# Antibody Fv variants against a Chloroflexota NadR/Ttd14 AAA domain-containing protein

The target is a NadR/Ttd14 AAA domain-containing protein from Chloroflexota.

Target sequence: MRPRKPVKQAQQEKCPLIAVVGPCAAGKSLLVQALRARGYNAREVAQEHSYVPTMWQRVTHPDLLIYLDVSWQVACRRRPTDAGANWWAELSRRLRHARRHAHLYIHTDGLTPQEVLDRTLDFLKETIP

Starting Fv: VH: EVQLVQSGAEVKKPGESLKISCKGSGYTFTSYAIGWVRQMPGKGLEWMGDIDPGDSITYYSEKFKVQVTISADKSISTAYLQWSSLKASDTAMYYCAREFVGAGGIFEYWGQGTLVTVSS VL: DIVMTQTPLSLSVTPGQPASISCRSSQSELAKPWDPFAHWYLQKPGQSPQLLIYETSKRLEGVPDRFSGSGSGTDFTLKISRVEAEDVGVYYCMQQLRTTYTFGQGTKVEIK

Folding the sequences together gives this model.
């Protein structure tokens, strides 16, 4: 499936809605805050906590989906937890649909929040002229 | 022990329908996707599609999306690959495989294969 | 459509010598934001495929450390530091792009 076409600016069209999903500790809130500060219509969706695999789509009907990924090992270092590998597998299953449909996927393990933002802004400039 | 056991070899004529099966055991069937992979005689592997039995969400390779139907019956832990009208070019080995949770395209466990022969 | 191109398609190796297999995705720079991983499978003669390397460089439990994977973006490499008789078979790389998966055409590894 091809990436969605760039959102065309036309009279009376709404700003593109950008949904951000991914596992806990992937940096979703930081990215959304930074995007909103720049005037983007960005929302975080807690898809990793939903038993409805298409929740991100049904709740927001986004024009663009951004998936921020993180390995279990890095997530544990960022937010230490008692939850084990079984919990991480369940979070990953809940996110399978969103990962499959993302317009932008960023693996954040070795990236700073600024690097994640820079990649996102580059993508948005090419997609939303 | 995780096992994927496929239905036996099939010999069919062009135009006939066929449904082959892949039964999963040793794990929670609805927690993992099942993919189907074709291997034509002497050729490489081709991903056909996959299904998540928990929600029935199904994905197809563009090449196969109008050629086959992928389904699952979670009450008997079985995934299916189905043709409504076989062609001689469908002669191949067909594998099912269980997708590893958390990353796409990681198939850790494979069935033994089902040989389908379609001859005129 | 994404094509995963493997080179070489056939490789004949003296036992104990290294082998290297390359895999290149045809995806464009605009498709580059997809999953940067490749996965590697071995199909031994007469057997079902088996997973060796996932997420580019992670060995599945039980896979010998003579197997290693590397790469990023559109270029990936599988290396066998010292080929053994049990390593004979066809090696496939595979990548996810969007909602689909694509295998390379395979590299047949034989012992001289």
């Amino acid at each position: 499936m091809r990436p969605r076409k760039p959102v065309k600016q036309a009279q009376q069209e709404k700003c593109p809605l950008i949904a951000v999903v991914g596992p806990c500790a992937a940096g979703k809130s930081l990215l959304v805050q930074a995007l909103r500060a720049r005037g983007y219509n960005a929302r975080e969706v807690a898809q990793e906590h939903s038993y409805v695999p298409t929740m991100w789509q049904r709740v927001t009907h986004p024009d663009l989906l951004i998936y921020l990924d993180v390995s279990w090992q890095v997530a544990c270092r960022r937010r230490p937890t008692d939850a084990g590998a079984n919990w991480w597998a369940e979070l990953s299953r809940r996110l399978r649909h969103a990962r499959r449909h993302a317009h932008l996927y960023i693996h954040t393990d070795g990236l700073t929040p600024q690097e994640v933002l820079d990649r996102t802004l580059d993508f948005l400039k090419e997609t939303i002229p | 022990e995780v096992q994927l056991v496929q239905s036996g070899a099939e010999v069919k004529k062009p135009g006939e329908s066929l449904k082959i099966s892949c039964k999963g055991s040793g794990y929670t069937f609805t927690s993992y996707a099942i993919g189907w992979v074709r291997q034509m005689p002497g050729k490489g592997l081709e991903w056909m599609g996959d299904i998540d039995p928990g929600d029935s969400i199904t994905y197809y390779s563009e090449k196969f999306k109008v050629q086959v139907t992928i389904s699952a019956d979670k009450s008997i832990s079985t995934a299916y690959l189905q043709w409504s009208s076989l062609k001689a070019s469908d002669t191949a080995m067909y594998y099912c495989a269980r997708e590893f949770v958390g990353a796409g395209g990681i198939f850790e466990y494979w069935g033994q294969g089902t040989l389908v022969t379609v001859s005129s | 459509d994404i094509v995963m191109t493997q080179t070489p398609l056939s490789l004949s190796v003296t036992p104990g010598q290294p082998a290297s297999i390359s895999c290149r995705s045809s995806q464009s720079e605009l498709a580059k934001p997809w999953d940067p991983f490749a996965h590697w499978y071995l199909q031994k003669p007469g057997q079902s495929p088996q997973l060796l390397i996932y997420e580019t460089s992670k060995r599945l439990e039980g896979v010998p450390d003579r197997f290693s994977g590397s790469g990023s973006g559109t270029d990936f490499t599988l290396k066998i530091s010292r080929v053994e008789a049990e390593d004979v078979g066809v090696y496939y790389c595979m990548q996810q792009l969007r909602t689909t998966y694509t295998f390379g055409q395979g590299t047949k590894v034989e012992i001289k």

All structures and outcomes are computed predictions, and none is confirmed by experiment.

(1) LC D35G/R98T is predicted to bind worse than the starting baseline. (HC and LC mark the binder's heavy and light chains, each numbered sequentially; unprefixed residues are the target's.) Glycine removes the salt bridge from LC Asp35 in CDR-L1 to Arg99, and LC Phe37 loses its contact with His107. LC Arg98 only grazes the target, so the lost aspartate is the likelier cause, although neither edit is isolated.

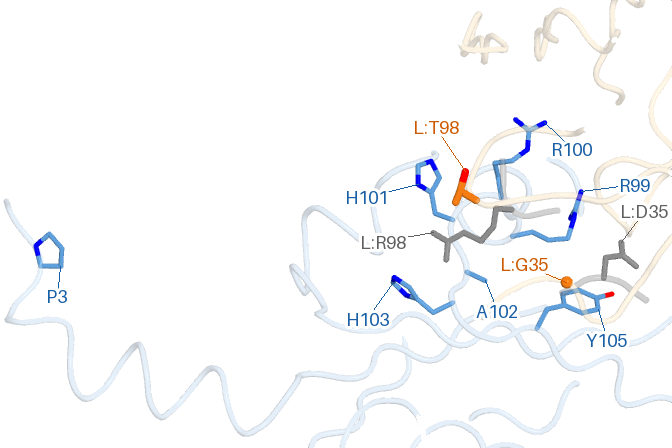
LC D35G/R98T near target Arg99, Arg100, His103 and Tyr105, with old side chains gray, new ones orange and target residues blue. Here and below, any dashes link polar atoms that lie close in one sampled model; some don't hold up in repeat predictions, and the text doesn't count them.

(2) HC S31L/G104F is predicted to be beneficial and becomes the baseline. In CDR-H1, HC Leu31 trades a backbone hydrogen bond to Arg93 for packing against Ala89 and Glu90. In CDR-H3, HC Phe104 lies against Arg96 and Arg99, where glycine hardly reached. Added coverage of this target helix, including an aromatic ring suited to arginine, plausibly outweighs the loss of that bond and of HC Val101's contact with Ser92.

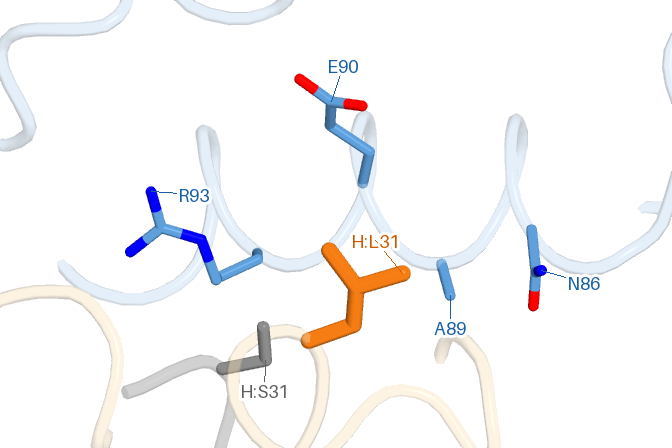
HC S31L beside target Asn86, Ala89, Glu90 and Arg93.

(3) With HC Y59L/V101Y and LC F37Y, predicted binding is greatly reduced. In the baseline, HC Tyr59 meets Arg100 and His101, HC Val101 meets Trp88 and Ala89, and LC Phe37 meets His107. The edited Fv cannot be placed reliably on the target, so no new contacts explain the loss.

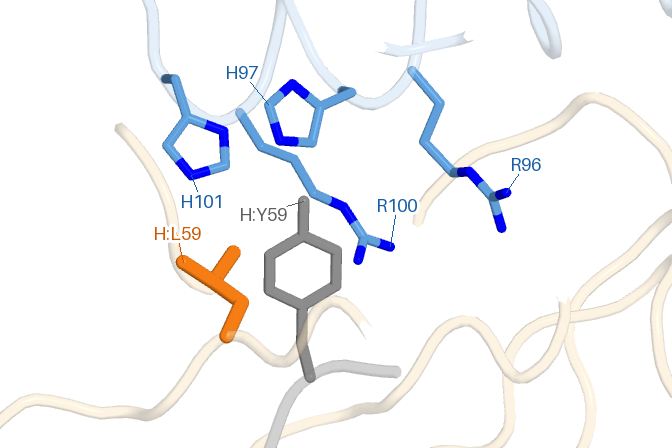
HC Y59L with target Arg96, His97, Arg100 and His101.

(4) HC Y59S with LC W34Y is predicted to be strongly deleterious. HC Ser59 in CDR-H2 hydrogen-bonds to Arg100 but lacks the tyrosine's packing against Arg100 and His101. LC Tyr34 fails to keep the tryptophan's contact with Tyr105, and LC Thr99 loses its backbone hydrogen bond to Arg100. Lost aromatic packing at either edited site could be responsible.

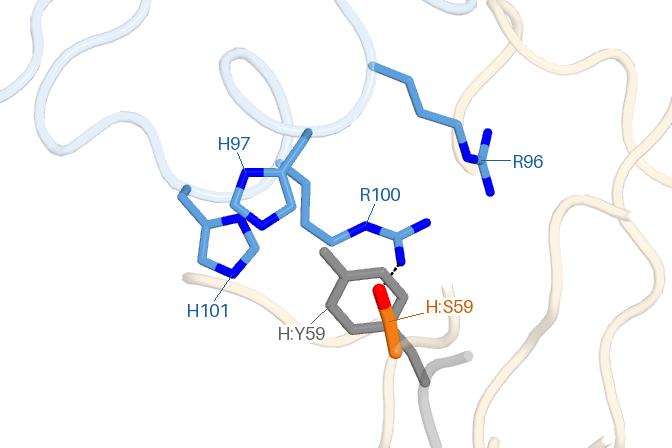
HC Y59S near target Arg96, His97, Arg100 and His101.

(5) LC L60A is predicted to be neutral and is not carried forward. Neither leucine nor alanine makes a lasting target contact from this CDR-L2 position, which probably explains the tolerance.

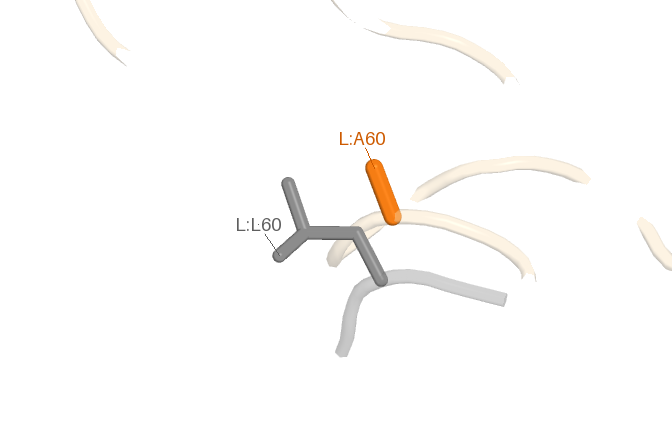
LC L60A, with no target residue near enough to draw.

(6) HC T30A/D52Y/V101A is predicted to be harmful. HC Tyr52 rests against Arg96 in place of the aspartate's salt bridge to Arg93. The alanines give up HC Thr30's marginal contact with Arg93 and HC Val101's packing against Trp88 and Ala89. A looser hold on this part of the target may outweigh a new contact between LC Thr99 and His101.

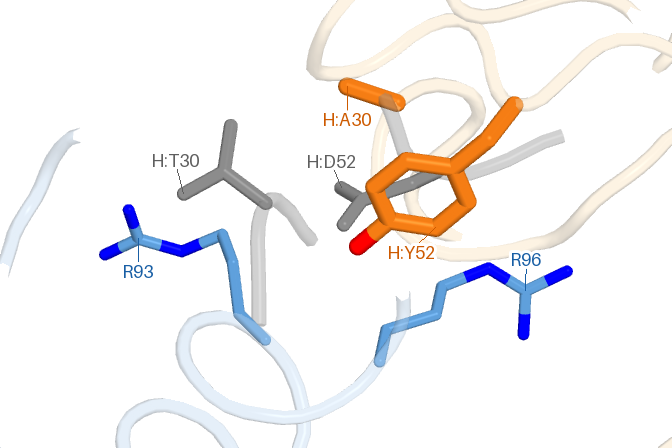
HC T30A/D52Y with target Arg93 and Arg96.

(7) LC P33Y is predicted to bind better and becomes the baseline. The tyrosine keeps the proline's contacts with Leu104 and Phe123, and adds packing and a hydrogen bond with Glu126. Its backbone also hydrogen-bonds to that of Tyr105, in a target strand, while HC Asp52 gains contact with Arg96. A long aromatic side chain with a polar tip appears to suit this hydrophobic patch bordered by an acid.

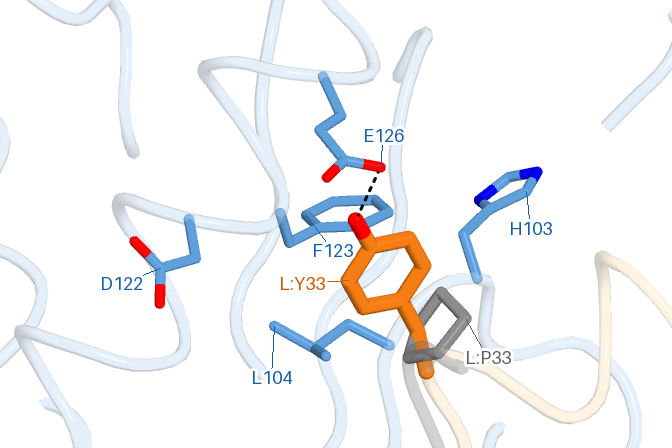
LC P33Y among target His103, Leu104, Asp122, Phe123 and Glu126.

(8) Predicted binding is essentially unchanged by HC Y59E/G102E, and the baseline stands. HC Glu59 still lies against Arg100 but lacks the hydrogen bond to His101. HC Glu102 reaches Trp72 and hydrogen-bonds to Gln73, and HC Val101 gains a backbone hydrogen bond to Trp88. These gains may offset the loss of the salt bridges from HC Asp52 and HC Asp55 to Arg93.

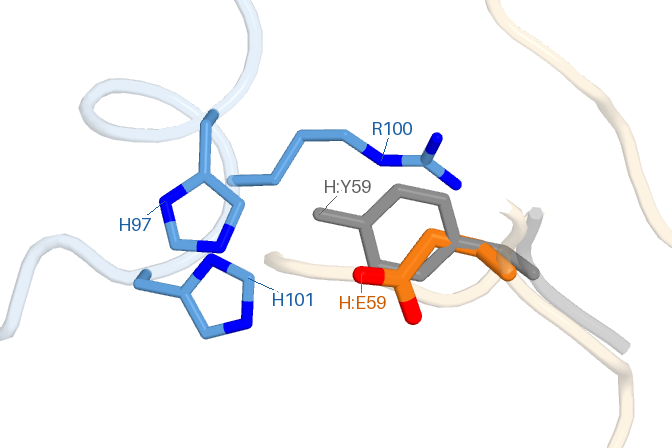
HC Y59E beside target His97, Arg100 and His101.

(9) HC Y59L/V101S is predicted to be harmless but is not kept. HC Leu59 preserves packing against Arg100 without the His101 hydrogen bond, and HC Ser101, like the valine in this baseline, only brushes the target. HC Asp52 loses its salt bridges as HC Asp50 gains one to Arg96. Because HC Y59L is tolerated here, the large loss in design 3 more likely involves its other edits, although the baselines differ.

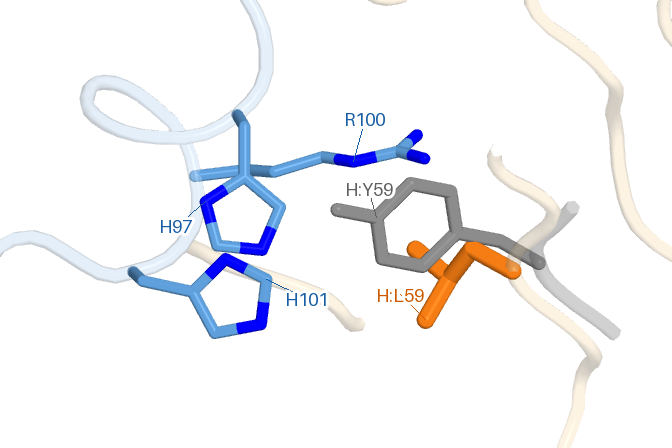
HC Y59L beside target His97, Arg100 and His101.

(10) HC T30S is predicted to be neutral, leaving the baseline in place. A backbone hydrogen bond to Arg93 fades to a glancing contact, while LC Asp35 gains contact with His107. That bond seems to contribute little.

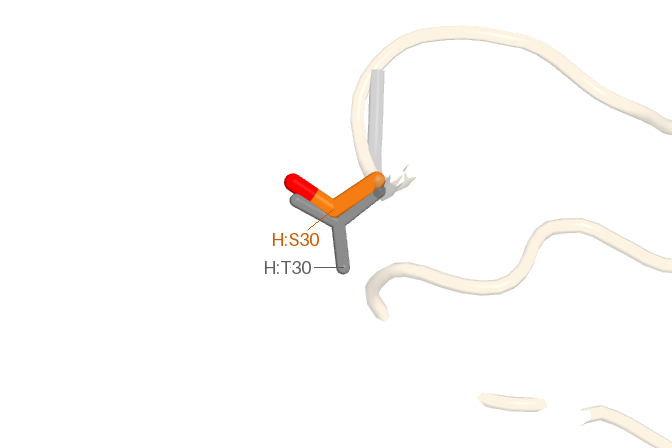
HC T30S, with no target residue within drawing range.

(11) HC L31H/D50Q is predicted to bind worse. HC His31 lies against Arg93 instead of Ala89 and Glu90, and uncharged HC Gln50 cannot keep the salt bridge to Arg100. HC Asp52 also loses its bridge to Arg93. HC Glu99 now pairs with Arg100, but removing an acid opposite this arginine-rich helix remains a plausible cause.

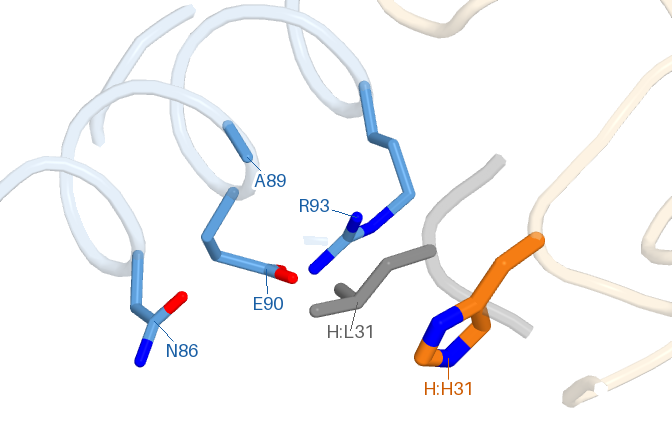
HC L31H near target Asn86, Ala89, Glu90 and Arg93.

(12) For HC Y59H with LC F37Q, predicted binding is reduced. HC His59 contacts Arg100 and His101 and hydrogen-bonds to the former. LC Gln37 keeps the phenylalanine's contact with His107 but not with Tyr105, and HC Asp52 loses its bridge to Arg93. Since designs 8 and 9 tolerate both replacing HC Tyr59 and losing that bridge, the missing LC ring is the likelier cause.

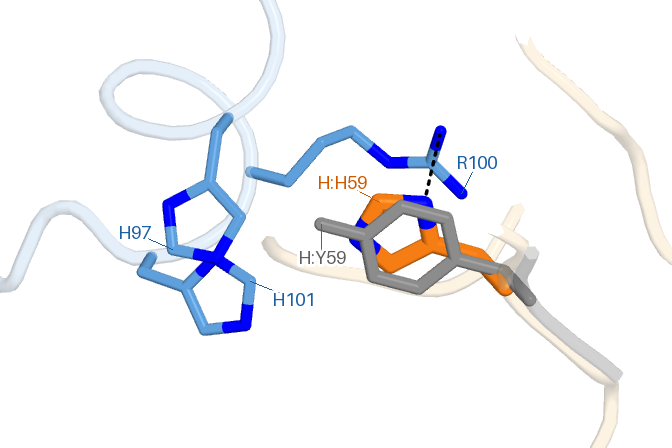
HC Y59H with target His97, Arg100 and His101.

(13) HC L31D/D52F/G54N is predicted to be helpful and becomes the baseline. HC Asp31 leaves Ala89 and Glu90 to form a salt bridge with Arg93, which HC Asp55 no longer bridges. HC Phe52 keeps the packing against Arg93 and Arg96 without the aspartate's salt bridges, and HC Asp50 gains a bridge to Arg96. HC Asn54 makes no stable contact. Both arginines thus have a ring and an acid as partners, which may explain the contrast with design 6, where a ring arrives without a replacement acid.

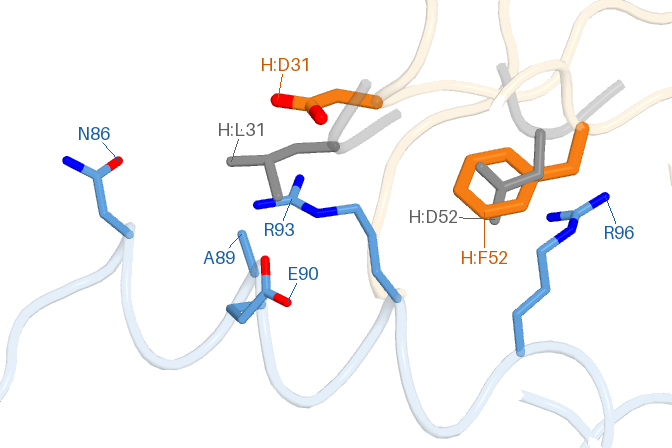
HC L31D/D52F near target Ala89, Glu90, Arg93 and Arg96.

(14) HC G102L with LC Y33H/R98S is predicted to be deleterious. LC His33 retains the bonds to Tyr105 and Glu126 and the contact with Phe123, but loses Leu104. In CDR-L3, LC Ser98 hydrogen-bonds to the backbone of Arg100, whereas the longer arginine reaches those of His101 and Ala102. New packing between HC Leu102 and Ala89 apparently does not compensate.

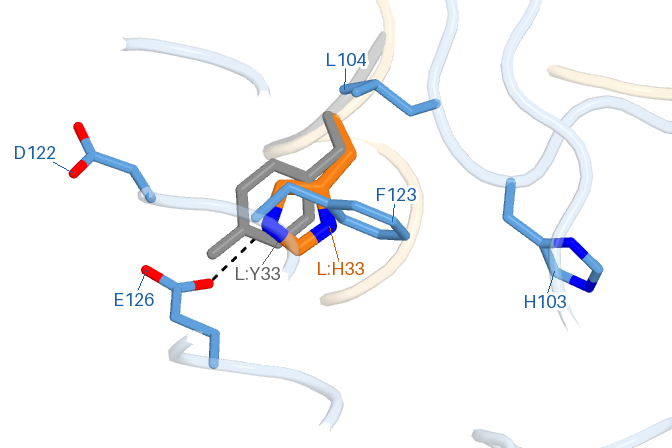
LC Y33H among target His103, Leu104, Asp122, Phe123 and Glu126.

Design 13 ranks highest and is predicted to bind far better than the start, from which it differs by HC S31D/D52F/G54N/G104F and LC P33Y.

Its sequence: VH: EVQLVQSGAEVKKPGESLKISCKGSGYTFTDYAIGWVRQMPGKGLEWMGDIFPNDSITYYSEKFKVQVTISADKSISTAYLQWSSLKASDTAMYYCAREFVGAFGIFEYWGQGTLVTVSS VL: DIVMTQTPLSLSVTPGQPASISCRSSQSELAKYWDPFAHWYLQKPGQSPQLLIYETSKRLEGVPDRFSGSGSGTDFTLKISRVEAEDVGVYYCMQQLRTTYTFGQGTKVEIK

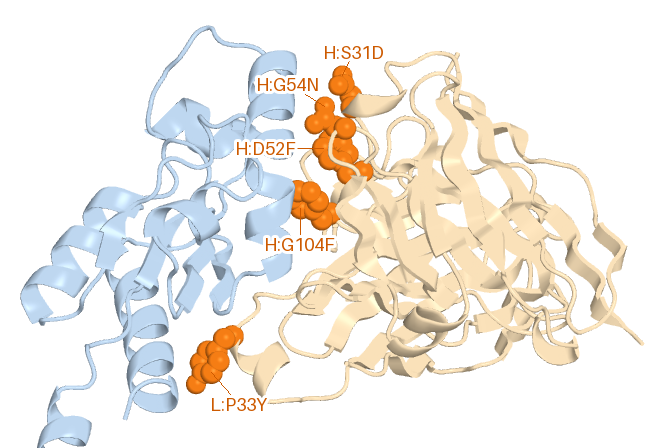
The whole final complex, with the target pale blue, the binder pale orange and side chains that differ from the start as orange spheres.

The predictions favor a mix of acids and aromatic rings against the target helix bearing Arg93, Arg96, Arg99 and Arg100. HC Asp31, HC Asp50 and HC Glu99 supply salt bridges, while HC Phe52, HC Tyr59, HC Phe104 and LC Tyr101 supply packing. HC position 59 also accepts leucine or glutamate in the combinations tried, both of which still lie against Arg100.

At the target's Leu104 to His107 strand and the adjacent helix, the predictions favor an aromatic CDR-L1. LC Tyr33, the only gain traced to a single edit, spans Leu104, Phe123 and Glu126. LC Trp34 and LC Phe37 cover Tyr105 and His107, and LC Lys32 and LC Asp35 pair with Glu126 and Arg119. Nearby, LC Arg98 offers a long hydrogen-bond donor to the target backbone.

The predictions disfavor designs that shrink or remove the CDR-L1 aromatic rings, drop the acids at HC 50 or LC 35, shorten LC Arg98, or put a ring at HC 52 without a new acid for Arg93. Each of these cautions is inferred from edits made in combination.